The starting design is a 63-residue helical minibinder that sits with its first and third helices against an arginine-rich face of the putative RNA-binding protein YlxR (DUF448 family) from Nesterenkonia.

Target: MVPVRTCIGCRREVAQDKAIRLALDVAQTADPAPPLVVADTARVLPGRGAWLHPQRECFETAIKRKAFNRAFRRTVDSRTLDLHDIIGTNG

Starting design: SEEEELMIEAIEIIEEIAPINADLAERLARRYLEELRRRGVSEEVIRNFRRIVNRELEDVRAQ

Structure prediction before any mutation:
Amino acid sequence: MVPVRTCIGCRREVAQDKAIRLALDVAQTADPAPPLVVADTARVLPGRGAWLHPQRECFETAIKRKAFNRAFRRTVDSRTLDLHDIIGTNG
Amino acid sequence: SEEEELMIEAIEIIEEIAPINADLAERLARRYLEELRRRGVSEEVIRNFRRIVNRELEDVRAQ
Repeated sequence: MVPVRTCIGCRREVAQDKAIRLALDVAQTADPAPPLVVADTARVLPGRGAWLHPQRECFETAIKRKAFNRAFRRTVDSRTLDLHDIIGTNG
Repeated sequence: SEEEELMIEAIEIIEEIAPINADLAERLARRYLEELRRRGVSEEVIRNFRRIVNRELEDVRAQ
């Protein structure tokens, strides 16, 4: 059975194997800067994950509503995450 | 969509209040649910709203 997650953009359900996992890259972030939000396509980064449909609308809604800070319960830096990280090159 | 945005806004309010006052958050959630039903949103939106709110209330009450 595939776990079901909540998309942080549209807040609707998304099957885990159909979602993009977002995670924090704390190893590359120097204190006191907020950690970077990265697409964890290999599902290997530790810690809290956030889940997003691989769609423009969900990504744009997450940005508009400041969903990344909410999802990670802290200040994070999502500015280097772009649409290509979300949609990828699978099309 | 407008009904998706209404749902998201309601969820955000509940998530902000629940850690502070879970009983108030639950009462507010019931009022938001009534409003969503009055606006005629789909049953999928209703089930989704209840799922998210119930999880949030469970999380805050377990602490």

Nothing here is measured experimentally: both structures and binding effects are computational predictions.

On binder helix 1, Ile8 and Ile11 rest against target Arg11, while Glu9, Glu12, Glu15 and Glu16 form salt bridges among target Arg11, Arg65 and Arg70. On helix 3, Glu44, Asn48, Arg51 and Ile52 meet the target strands carrying Thr6, Arg11, Arg12 and Glu13. Each variant mutates the working design, the best binder up to that point.

The first variant, R51P, replaces a helix 3 arginine that hydrogen-bonds to target Thr6 and forms a salt bridge with target Glu13. Predicted binding is sharply reduced. The binder has no reliable placement, probably because proline both removes those contacts and disrupts the helix.

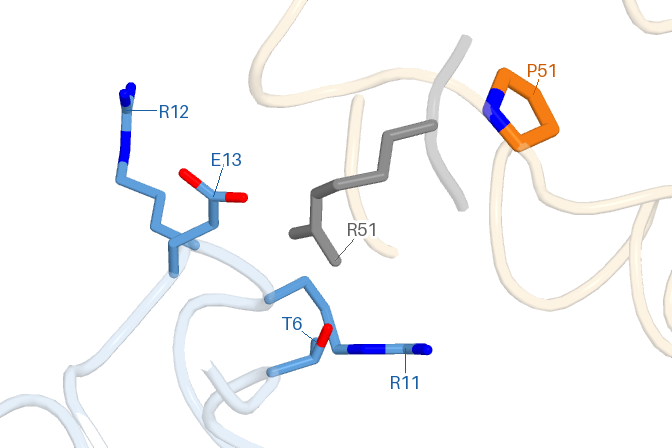
R51P overlaid on the earlier pose near target Thr6, Arg11, Arg12 and Glu13, with the old side chain gray, the new one orange and target residues blue. In every panel, a dashed line is a polar contact in that particular model; a bond that most other predictions lack is treated as absent in the text.

I8V and E9R come together on helix 1, where Ile8 touches target Cys10, Arg11 and Arg65, and binder Glu9 pairs with that same Arg65. The variant underperforms badly in silico, and its docking is uncertain. Lost packing or repulsion between arginines could each be responsible.

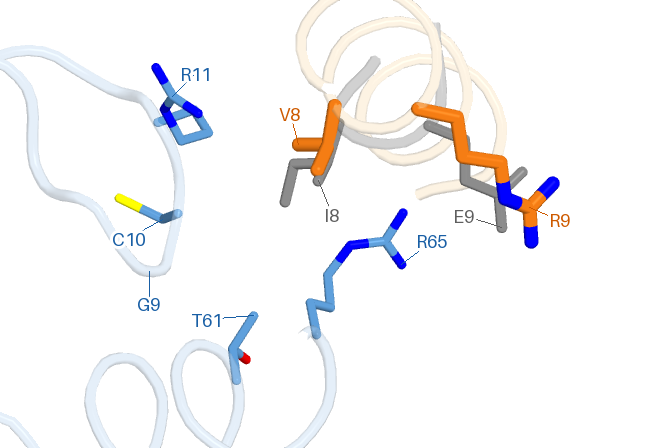
I8V and E9R beside target Cys10, Arg11, Thr61 and Arg65.

P19M changes a helix 1 proline that has no lasting contact with the target. The modelled interaction gets stronger, and the mutation enters the working design. Met19 only grazes target Arg73, which explains little; relieving the helix of a proline may matter more.

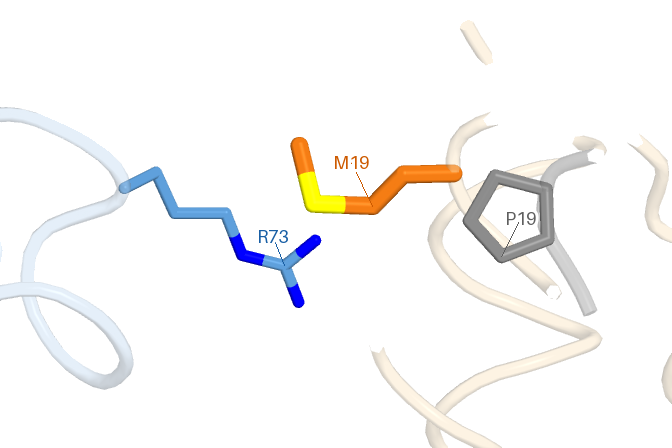
P19M near target Arg73.

I11R puts a positive charge where a helix 1 isoleucine lies against target Arg11. It is predicted to weaken binding greatly. No dependable complex emerges, plausibly because a nonpolar contact with the target arginine gives way to repulsion.

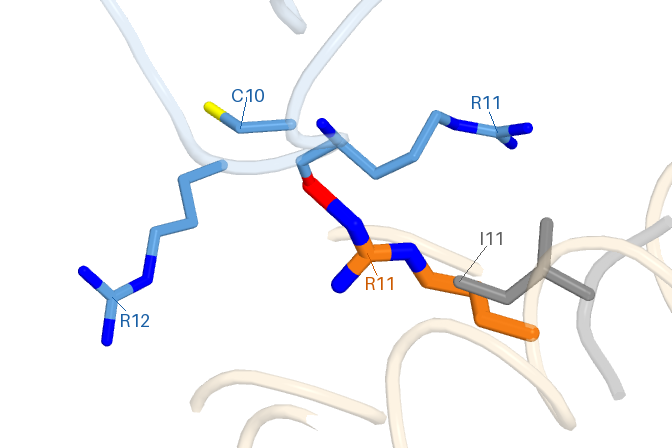
I11R with target Cys10, Arg11 and Arg12.

The next variant combines E12K and E44L. In the working design, Glu12 on helix 1 bridges target Arg65 and Arg70, and Glu44 on helix 3 pairs with target Arg12. The modelled interaction gets much weaker, leaving the binder's position unresolved. Lost charge pairing is the likely cause, though this variant cannot apportion the effect.

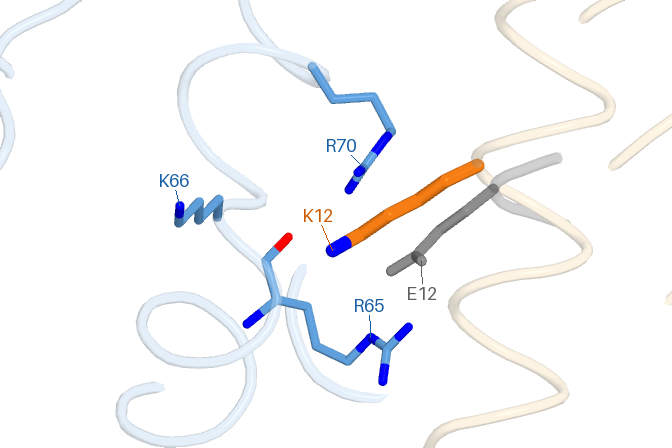
E12K overlaid on the earlier pose beside target Arg65, Lys66 and Arg70.

E9Y swaps the glutamate paired with target Arg65 for an aromatic residue. Predicted binding is reduced. Tyr9 merely brushes that arginine, which suggests that a bulky neutral ring is a poor substitute for an acid here.

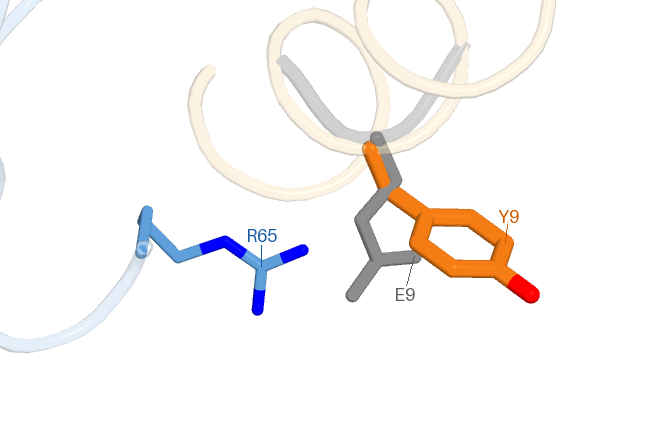
E9Y next to target Arg65.

E12K is then tried alone, reversing the charge that bridges target Arg65 and Arg70. It underperforms by a wide margin in silico, with no settled binding mode. This mutation is therefore damaging even without E44L, presumably because lysine faces positive charges where glutamate complemented them.

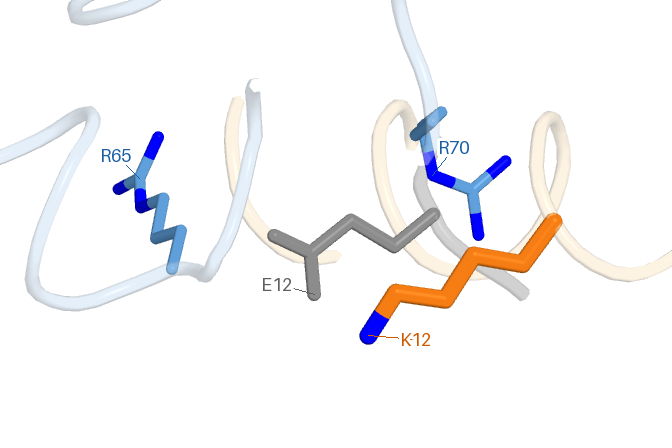
E12K with target Arg65 and Arg70.

On helix 3, E56W replaces a glutamate that, in the working design, forms a salt bridge with Arg73 in a target loop. Predicted binding falls steeply. Trp56 does lie against that arginine, but the packing apparently cannot make up for the lost charge pair.

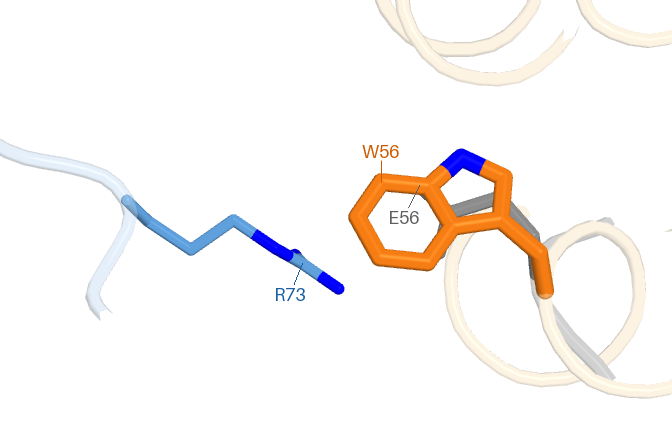
E56W beside target Arg73.

E9Q neutralizes the acid paired with target Arg65, and its companion N48T replaces the helix 3 asparagine that hydrogen-bonds to the backbone of target Arg11. The pair is predicted to weaken binding drastically, and the complex is poorly defined. Either polar contact could be the costly loss.

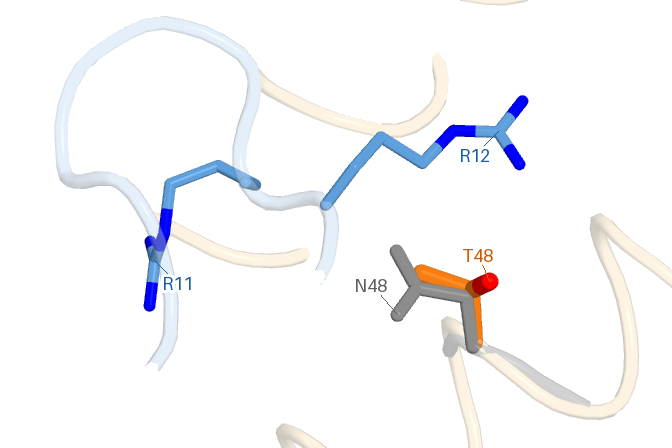
N48T overlaid on the earlier pose near target Arg11 and Arg12.

Further along helix 3, V60W enlarges a valine that has no persistent target contact. The modelled interaction becomes far weaker, and the binder cannot be placed with confidence. The contacts do not explain this result.

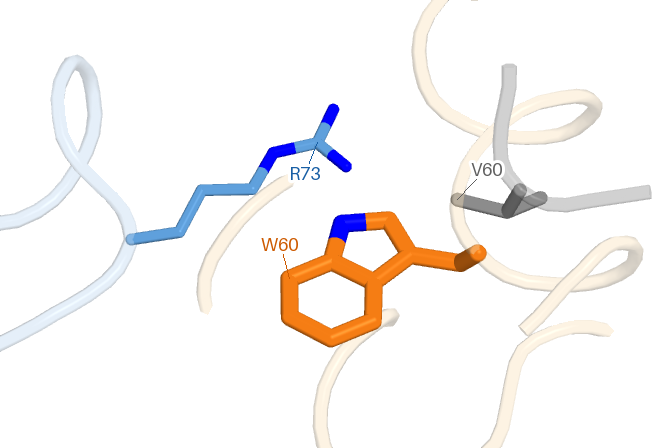
V60W shown with target Arg73.

E44R reverses the charge of the helix 3 glutamate paired with target Arg12. A large loss of binding is predicted. The new arginine sits close to target Arg12, and binder Ile11 loses its contact with target Arg11, so local repulsion may unsettle the other helix too.

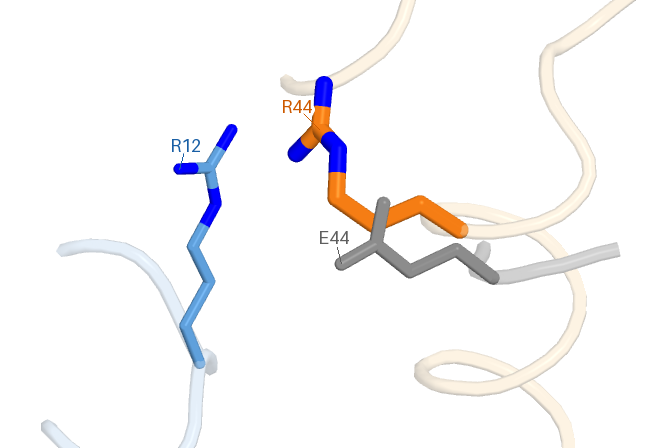
E44R near target Arg12.

I8L reshapes the helix 1 side chain that currently touches target Cys10 and Arg11. This variant outperforms the working design in silico and takes its place. Leu8 nestles against target Arg11 and Arg65, although binder Glu9 loses its salt bridge to the latter. Leucine's branching may fit the nonpolar stems of these arginines well enough to offset that loss.

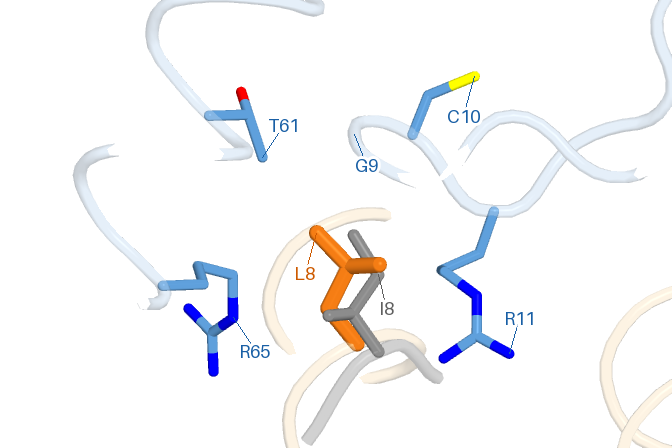
I8L among target Cys10, Arg11, Thr61 and Arg65.

L8W and E15Q together enlarge the leucine lying against target Arg11 and Arg65 and neutralize the helix 1 glutamate paired with target Arg11. Predicted binding is greatly reduced, and no convincing arrangement appears. Crowding by tryptophan, the missing charge or both could account for it.

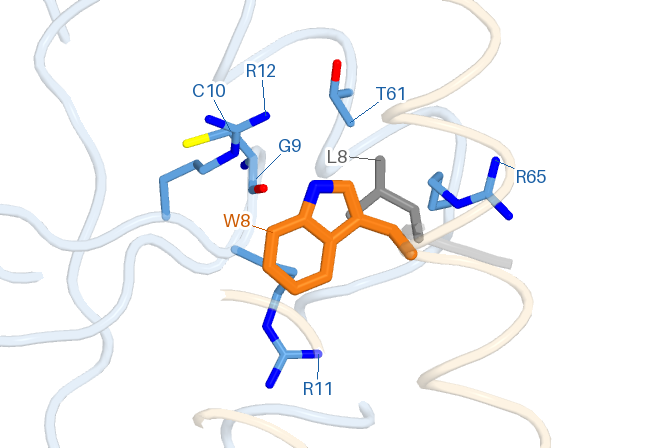
L8W overlaid on the earlier pose near target Cys10, Arg11, Arg12 and Arg65.

E15I alone trades the glutamate paired with target Arg11 for a hydrophobic side chain. The mutation is predicted to weaken binding severely. The docking becomes unreliable, suggesting that this arginine needs a countercharge as well as its nonpolar neighbours.

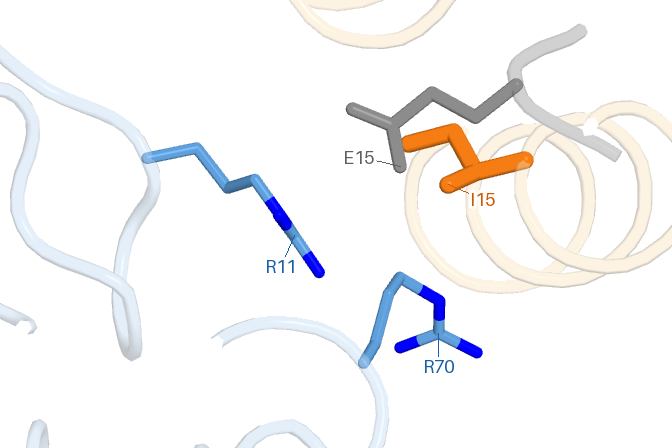
E15I with target Arg11 and Arg70.

N48P alters the asparagine that hydrogen-bonds to the backbone of target Arg11 and leans on target Arg12. In silico, the variant underperforms heavily and finds no clear seat on the target. Proline cannot supply that hydrogen bond and probably distorts helix 3 as well.

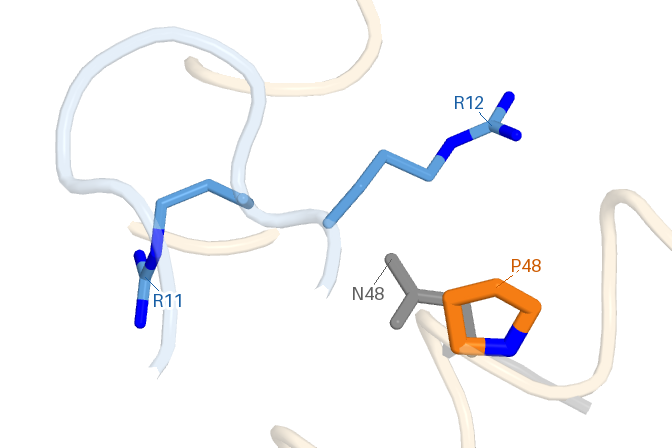
N48P overlaid on the earlier pose beside target Arg11 and Arg12.

E9D and I52V each shorten a side chain: Glu9 on helix 1, which now only skims target Arg65, and Ile52 on helix 3, which rests on target Arg11. Predicted binding is improved, and both mutations are kept. Asp9 restores the salt bridge to target Arg65, while Val52 makes only light contact with target Thr6 and Arg11. Elsewhere, binder Glu5 and Glu56 gain salt bridges to target Arg65 and Arg73, respectively. The shorter side chains may let the helices settle into better charge pairing, but neither mutation can be credited alone.

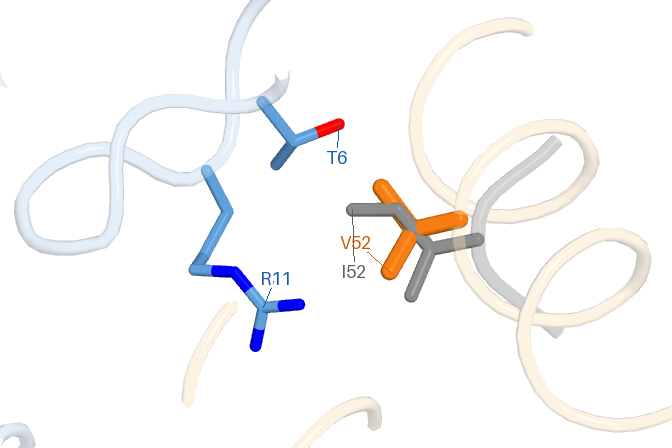
I52V beside target Thr6 and Arg11.

The best design overall carries I8L, E9D, P19M and I52V. It far outperforms the starting design in silico, and its interface is predicted with confidence.

Final design: SEEEELMLDAIEIIEEIAMINADLAERLARRYLEELRRRGVSEEVIRNFRRVVNRELEDVRAQ

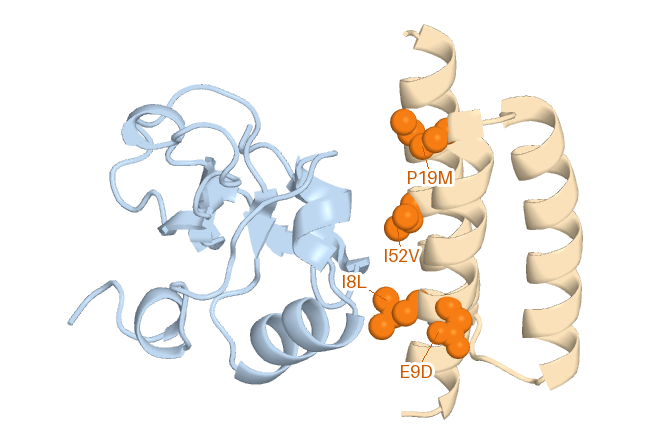
The whole final complex, with the target pale blue, the binder pale orange and the side chains changed from the start as orange spheres.

Against this target, the predictions favor an acidic binder face around a small aliphatic patch. Binder Glu5, Asp9 and Glu12 gather around target Arg65, with Glu5 also reaching target Lys64 and Glu12 reaching target Arg70. Binder Glu15 pairs with target Arg11, binder Glu4 and Glu44 with target Arg12, and binder Glu56 with target Arg73. The binder's Leu8 and Ile11 supply nonpolar packing against target Arg11, while binder Asn48 and Arg51 hydrogen-bond to the target strands, Arg51 also complementing target Glu13. Methionine is preferred to proline at binder position 19. The predictions argue against positive charges facing the target's arginines, removal of the paired acids, proline within helix 3, and bulky aromatics at binder positions 9, 56, 60 and possibly 8.